Biochemist: The target is an HRDC domain-containing protein from Lactococcus formosensis.

Target sequence: MNRGLLKMRRLSGGCFAFGLSGDGLAHLLNPKPLLAQPPEFSRADILRFEQELTLFEQLRVWRSHATRRLRERYLGLQVFEVATNFILKRIAHERPHTMEDLDDYGLSEEVLKNYGKEILELIHEAD

Starting minibinder: SLMEELIRLVEESDFPPEVKEVLIKAIRYDFTGNEELARQISALVEENPGNPWIDAFRKFNRL

A model of the two together, with the target as the first chain:
Amino acid sequence: MNRGLLKMRRLSGGCFAFGLSGDGLAHLLNPKPLLAQPPEFSRADILRFEQELTLFEQLRVWRSHATRRLRERYLGLQVFEVATNFILKRIAHERPHTMEDLDDYGLSEEVLKNYGKEILELIHEAD
Amino acid sequence: SLMEELIRLVEESDFPPEVKEVLIKAIRYDFTGNEELARQISALVEENPGNPWIDAFRKFNRL
């Protein structure tokens, strides 16, 4: 078996949570002068990053499940067509608490109607 | 598109060029799921040992 494929699965499984996590997105939207080296993160920052990653992984599990169900109507549906990693990372970082808030993330009306409450339950459980 | 806007922000940033390349590919991967990008990211990380920004990327992405 090709070792590159195993490496890619780990990379795709969560290796970009901090590369374009909430902190990465906030930096790109409101850039500050870069230091010569990355800043050291506090223990509280590290805990917050781990909590964000945990919710992101739970959302990925939800996405796999939802995609399987939706394939009954949409042959060949891909998981990124249900929700991109970008959308899931934003949700994991910002933790919208209402359907109104969740509506702003770019999920389709069908996904919101069928799964919006389930997504909100995942967010509440992660609190 | 939002992906292209984020890429432009990275291009305009003060990140070193090798860091920009990793981040741009990571953004494209997060929007598309293209597995070739994951291979390219892994190669770039291996080609830049000792770069403190890329080492932080490895650490926080559990590579």
């Amino acid at each position: 078996m090709n070792r590159g494929l195993l490496k890619m699965r780990r990379l795709s499984g969560g290796c970009f949570a901090f590369g374009l996590s909430g902190d990465g997105l906030a930096h790109l939207l409101n850039p500050k002068p870069l230091l010569a080296q990355p800043p050291e993160f506090s223990r509280a920052d590290i805990l917050r990053f781990e909590q964000e990653l945990t919710l992101f992984e739970q959302l990925r599990v939800w996405r796999s499940h939802a995609t399987r169900r939706l394939r009954e109507r949409y042959l060949g549906l891909q998981v990124f067509e249900v929700a991109t990693n970008f959308i899931l990372k934003r949700i994991a970082h910002e933790r919208p608490h209402t359907m109104e808030d969740l509506d702003d993330y770019g999920l389709s009306e069908e996904v919101l109607k069928n799964y919006g409450k389930e997504i909100l339950e995942l967010i509440h459980e992660a609190d | 598109s939002l992906m292209e806007e984020l890429i432009r922000l990275v291009e305009e940033s003060d990140f070193p060029p090798e860091v920009k390349e990793v981040l741009i590919k990571a953004i494209r991967y997060d929007f598309t799921g293209n597995e070739e990008l994951a291979r390219q990211i892994s190669a770039l990380v291996e080609e830049n040992p000792g770069n403190p920004w890329i080492d932080a990327f490895r650490k926080f992405n559990r590579l």

Every structure and outcome here is computed, and none is confirmed by experiment.

Round one is R39Y, at a helix 3 arginine with no stable target contact. Does it disrupt association?

Structural biologist: Yes, predicted association is weaker. The variant has no reliable placement on the target, and the contacts don't explain why.

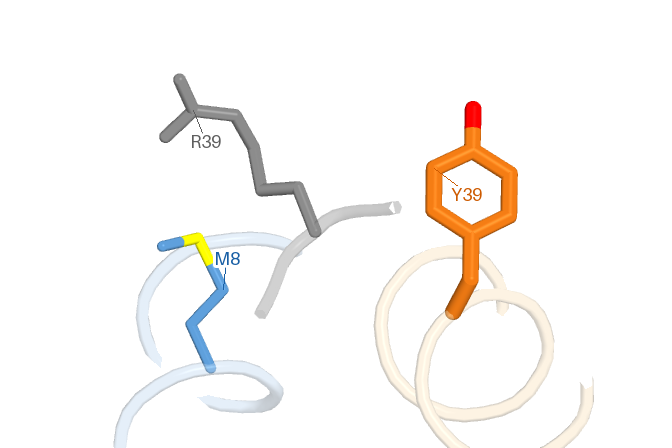
R39Y overlaid on the earlier pose near target Met8, with the old side chain gray, the new one orange and target residues blue. The close-ups each come from a single predicted structure, whose polar contacts are dashed; a bond that most other predictions lack is treated as absent in the text.

Biochemist: The binder's terminal Leu63 also lacks a lasting contact. Is L63Q favourable?

Structural biologist: No, it is predicted to be unfavourable. No convincing complex emerges, leaving the cause unclear.

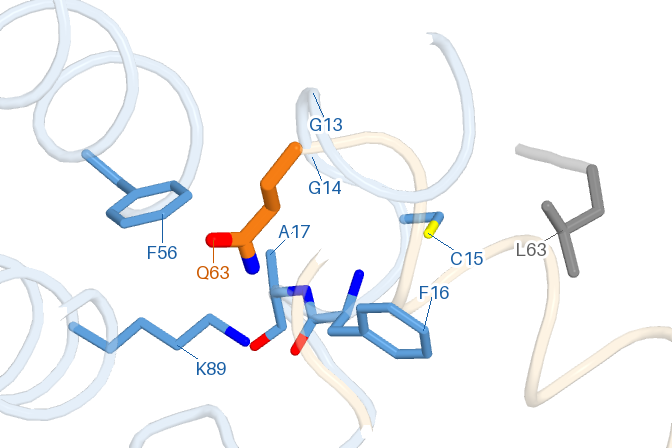
L63Q overlaid on the earlier pose near target Phe16, Phe56 and Lys89.

Biochemist: Binder Phe57, in helix 4, rests against target Gly19. Which way does F57L shift affinity?

Structural biologist: Sharply downward, in the prediction, and the placement becomes uncertain. A flat ring may cover the exposed glycine backbone better than branched leucine does.

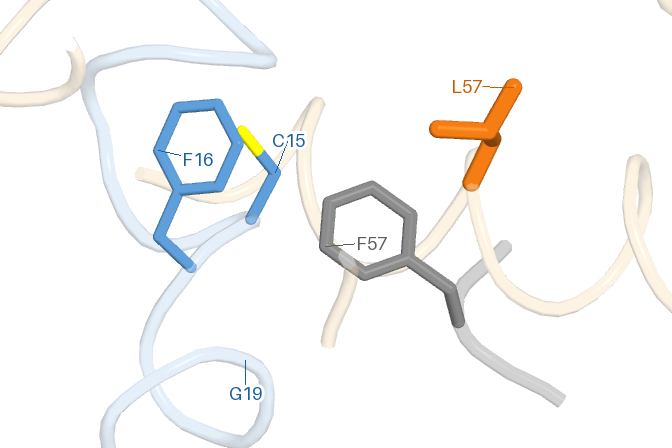
F57L overlaid on the earlier pose near target Cys15, Phe16 and Gly19.

Biochemist: Binder Asp30, in helix 2, makes backbone hydrogen bonds with target Asn85 and Phe86 and a salt bridge with Lys89. Does D30H improve recognition?

Structural biologist: No, predicted recognition is far worse, with no dependable pose. Histidine keeps the backbone groups but lacks the negative charge, so losing the salt bridge probably matters.

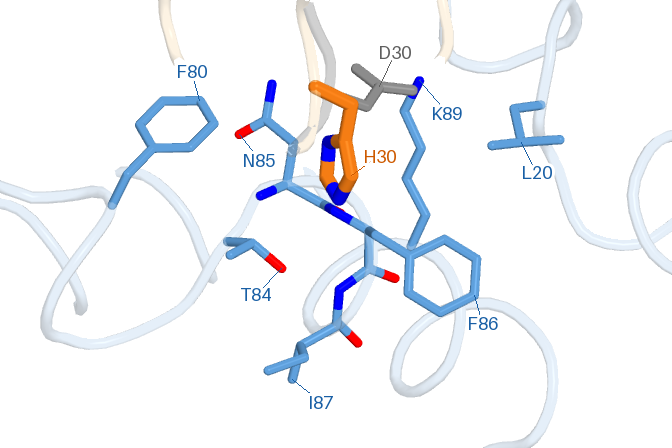
D30H overlaid on the earlier pose near target Asn85, Phe86 and Lys89.

Biochemist: L9F/D30S changes that aspartate along with binder Leu9, which touches target Leu28 from helix 1. Is the pair beneficial?

Structural biologist: No, it is modelled as highly detrimental, without a trustworthy complex. Serine also removes the charge, though either replacement could be responsible.

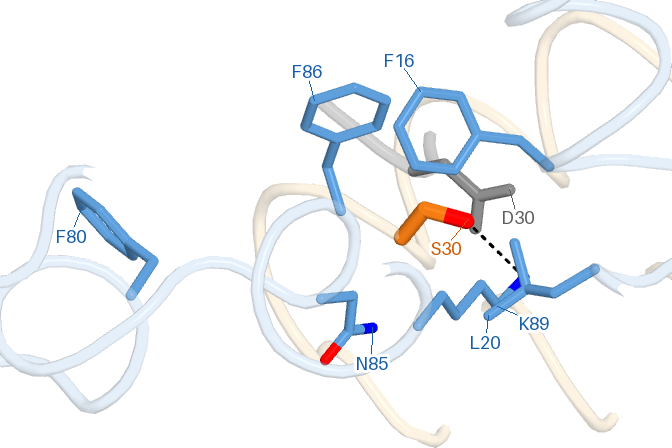
D30S with target Asn85, Phe86 and Lys89.

Biochemist: Binder Gly33, in a loop, grazes target Phe80. Does G33V disrupt association?

Structural biologist: Yes, severely, according to the prediction. No clear pose remains; perhaps the loop needs glycine's small size or backbone freedom.

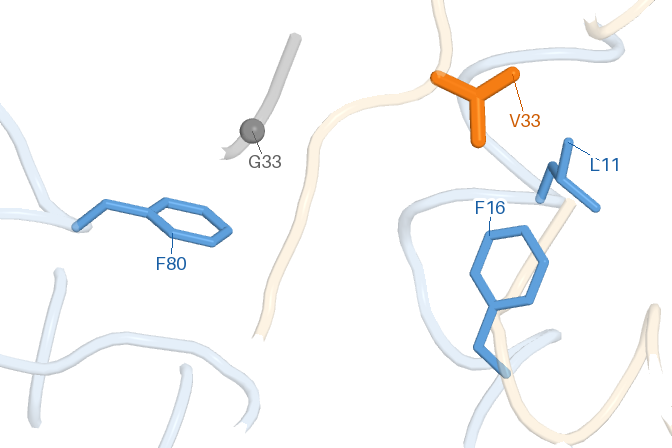
G33V overlaid on the earlier pose near target Leu11, Phe16 and Phe80.

Biochemist: Returning to binder Leu63, which has no regular partner, is L63H favourable?

Structural biologist: No, the prediction is unfavourable and the placement unresolved. Both polar replacements fare worse than leucine, for reasons the contacts don't reveal.

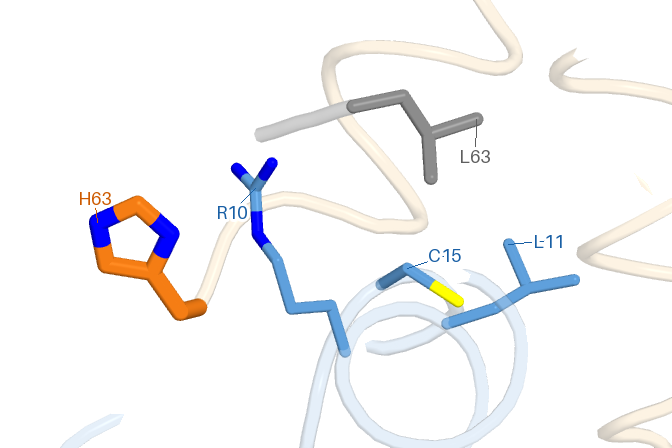
L63H overlaid on the earlier pose near target Arg10, Leu11 and Cys15.

Biochemist: G33F replaces the loop glycine beside target Phe80. Where does affinity go?

Structural biologist: Predicted affinity drops steeply, again without a credible pose. With valine and phenylalanine both costly, this loop seems intolerant of bulk.

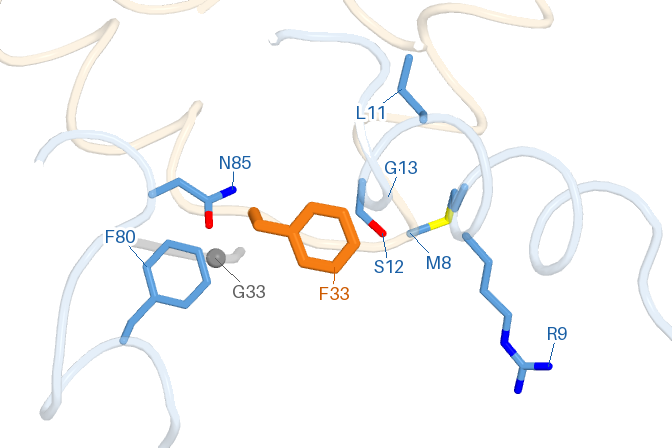
G33F overlaid on the earlier pose near target Leu11, Phe80 and Asn85.

Biochemist: Binder loop residue Phe15 touches target His27 and Leu34, while binder Pro52, in helix 4, meets target Gln37 and Pro38. Does F15W/P52K improve recognition?

Structural biologist: No, computed recognition worsens greatly, and the arrangement is uncertain. A larger ring might crowd its neighbours, or lysine might fit less snugly than proline. The starting design remains the running best.

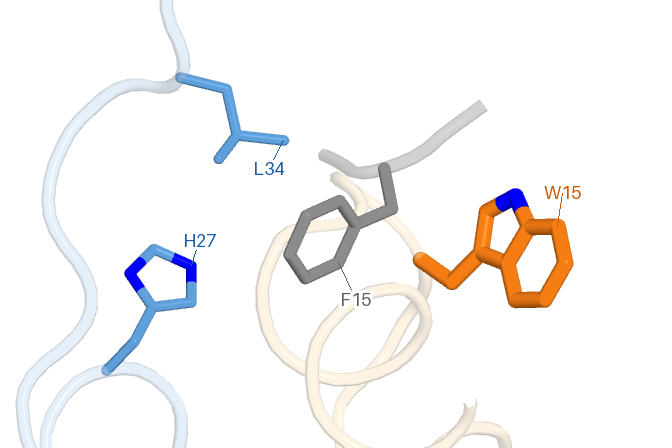
F15W overlaid on the earlier pose near target His27 and Leu34.

Biochemist: Binder Leu6, in helix 1, lies against target Phe86. Is L6M beneficial for engagement?

Structural biologist: Yes, it is predicted to help, and this becomes the running best. Methionine keeps target Phe86 and adds Leu11, Gly14 and Phe18, plausibly because its flexible chain reaches further across this nonpolar patch. The binder shifts: its Glu5 forms a salt bridge with target Lys7, while its Phe57 leaves target Gly19.

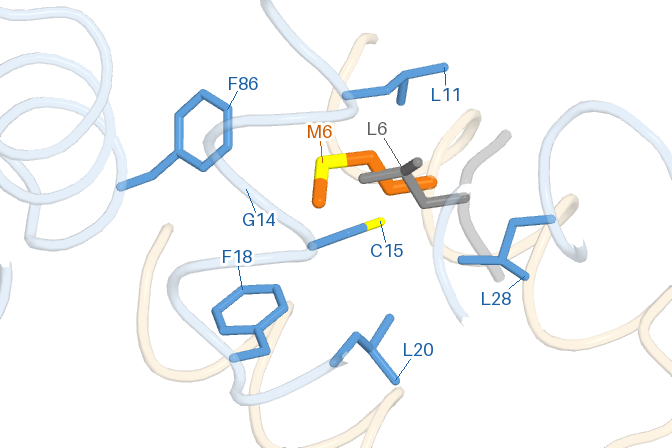
L6M with target Leu11, Gly14, Phe18 and Phe86.

Biochemist: On that design, binder Pro52 meets target Gln37 and Pro38, and binder Phe60, also in helix 4, touches target Gly19, Phe41 and Phe49. Is P52K/F60V favourable?

Structural biologist: No, it is computed to be unfavourable. Lysine keeps only target Pro38, valine loses Gly19, and the pose shifts, with binder Met6 leaving target Leu11 and Gly14. Thinner packing may explain it, but neither replacement is isolated.

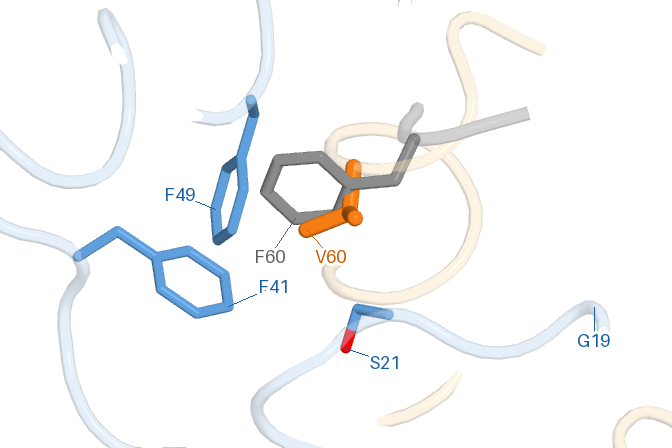
F60V with target Gly19, Phe41 and Phe49.

Biochemist: E5H/F60T changes the same phenylalanine and the helix 1 glutamate paired with target Lys7. Which way does affinity move?

Structural biologist: Downward, as modelled. Histidine loses the salt bridge, threonine retains only target Phe41, and binder Met6 sheds contacts as the pose moves. Both rounds that shrink binder Phe60 suggest a large ring suits that aromatic patch, although each includes another replacement.

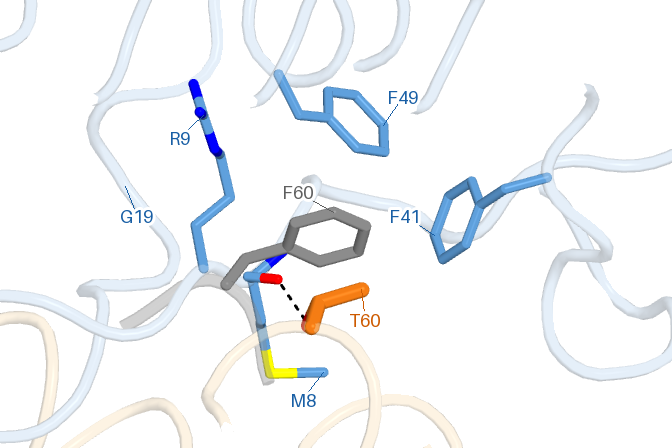
F60T with target Gly19, Phe41 and Phe49.

Biochemist: Binder Ala56, in helix 4, touches target Pro38. Does A56L improve recognition?

Structural biologist: Yes, predicted recognition improves, and A56L joins L6M in the running best. Leucine reaches target Phe18 and Phe41 as well as Pro38, probably filling hydrophobic space that alanine leaves empty. Meanwhile, binder Phe60 loses target Phe41, and binder Arg62 trades a salt bridge with target Glu50 for contact with Glu57.

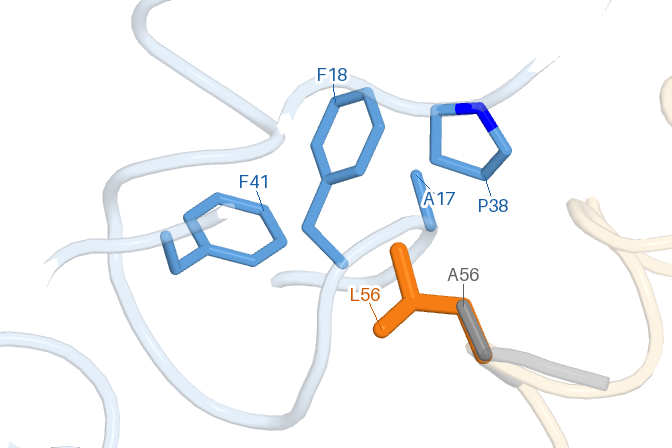
A56L with target Phe18, Pro38 and Phe41.

Biochemist: Binder Trp53, in the same helix, spans target Phe18, Leu34, Gln37, Pro38 and Pro39. Is W53A beneficial?

Structural biologist: No, it is predicted to be very detrimental. Alanine holds no steady contact, the binder moves, and its Leu56 loses target Pro38. The broad indole ring likely anchors the helix against this proline-containing loop.

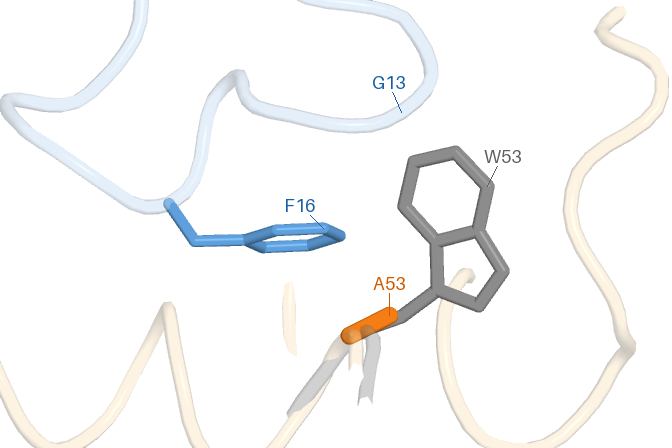
W53A, with the old binder overlaid on the new pose, near target Gly13 and Phe16.

Biochemist: Binder Leu9 now touches target Met8, while binder Leu23, in helix 2, has no consistent partner. Does L9I/L23F disrupt association?

Structural biologist: No, predicted association is promoted, and both enter the running best. Isoleucine makes no lasting contact, while phenylalanine reaches target Ala17. Binder Phe15 and Trp53 gain target Leu35, and binder Phe60 gains target Ile46. The larger ring may bridge a gap, but the credit belongs to the pair.

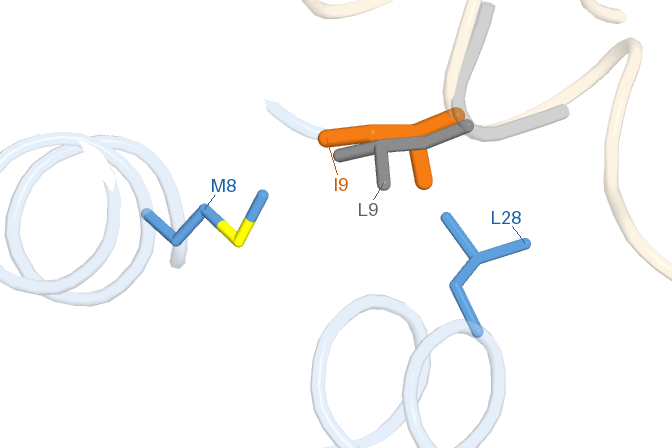
L9I with target Met8 and Leu28.

Biochemist: Binder Asp14, in a loop, brushes target Lys32 and Leu35. Is D14W favourable?

Structural biologist: No, it is expected to be unfavourable. Tryptophan only skims target Leu28, Asn30 and Lys32, while binder Phe15 and Trp53 lose target Leu35, including a hydrogen bond to its backbone. The bulk seems to unsettle neighbouring contacts for little return.

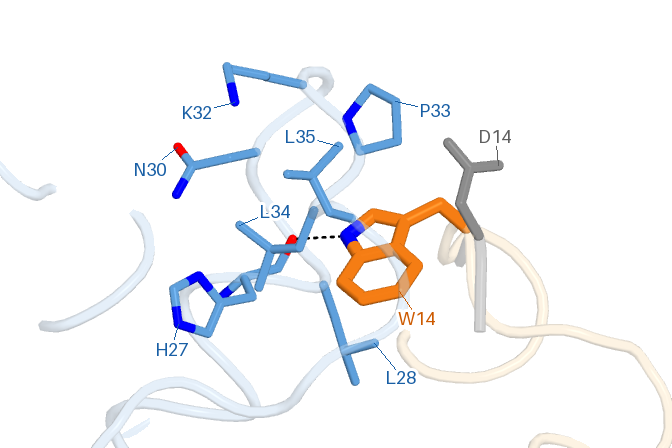
D14W with target Leu28, Asn30, Lys32 and Leu35.

Biochemist: Binder Leu56 now rests on target Pro38 alone. In which direction does L56F shift affinity?

Structural biologist: Neither; predicted affinity is about the same, so leucine stays. Phenylalanine adds target Phe16, Phe41 and Phe49, but binder Pro52 loses target Pro38, which may offset the gain.

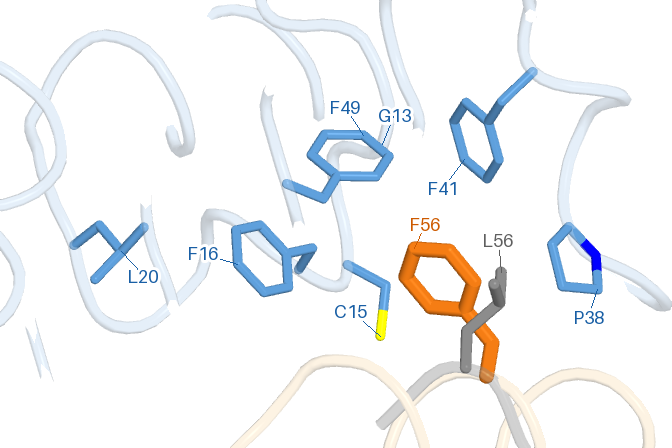
L56F with target Phe16, Pro38, Phe41 and Phe49.

Biochemist: Which design is best overall?

Structural biologist: The one carrying L6M/L9I/L23F/A56L. It is predicted to bind far better than the start, and its interface is modelled with confidence.

Final sequence: SLMEEMIRIVEESDFPPEVKEVFIKAIRYDFTGNEELARQISALVEENPGNPWIDLFRKFNRL

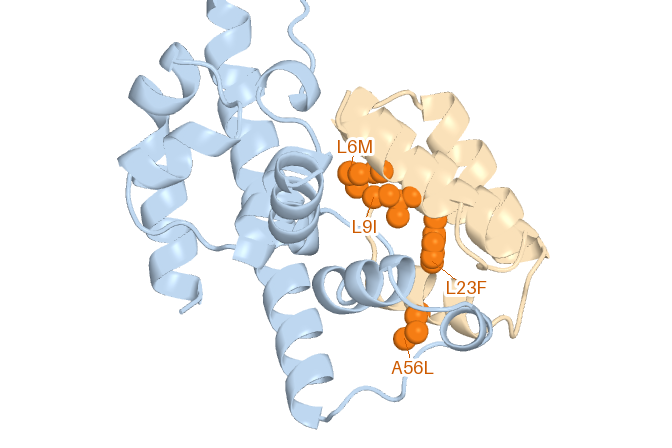
The final complex, with the target pale blue, the binder pale orange and side chains that differ from the start as orange spheres.

Biochemist: What does this target want from a binder?

Structural biologist: The predictions favour hydrophobic packing around a polar anchor. That anchor is binder Asp30, with its charge paired to target Lys89 and its backbone bonded to target Asn85 and Phe86. Binder position 53 favours a broad tryptophan ring across target Leu35, Gln37, Pro38 and Pro39.

They also favour a flexible methionine at binder position 6, finally against target Phe16 and Phe86, and leucine or phenylalanine at binder position 56, against target Pro38. On evidence from paired replacements only, phenylalanine suits binder position 23, beside target Ala17, and position 60, among target Phe18, Ile46 and Phe49.

Within the binder, they argue against removing the charge at 30, shrinking Trp53 or Phe57, enlarging Gly33, putting tryptophan at 14 or tyrosine at 39, and making Leu63 polar. Added bulk appears most useful where it reaches nonpolar surface while leaving the anchors in place.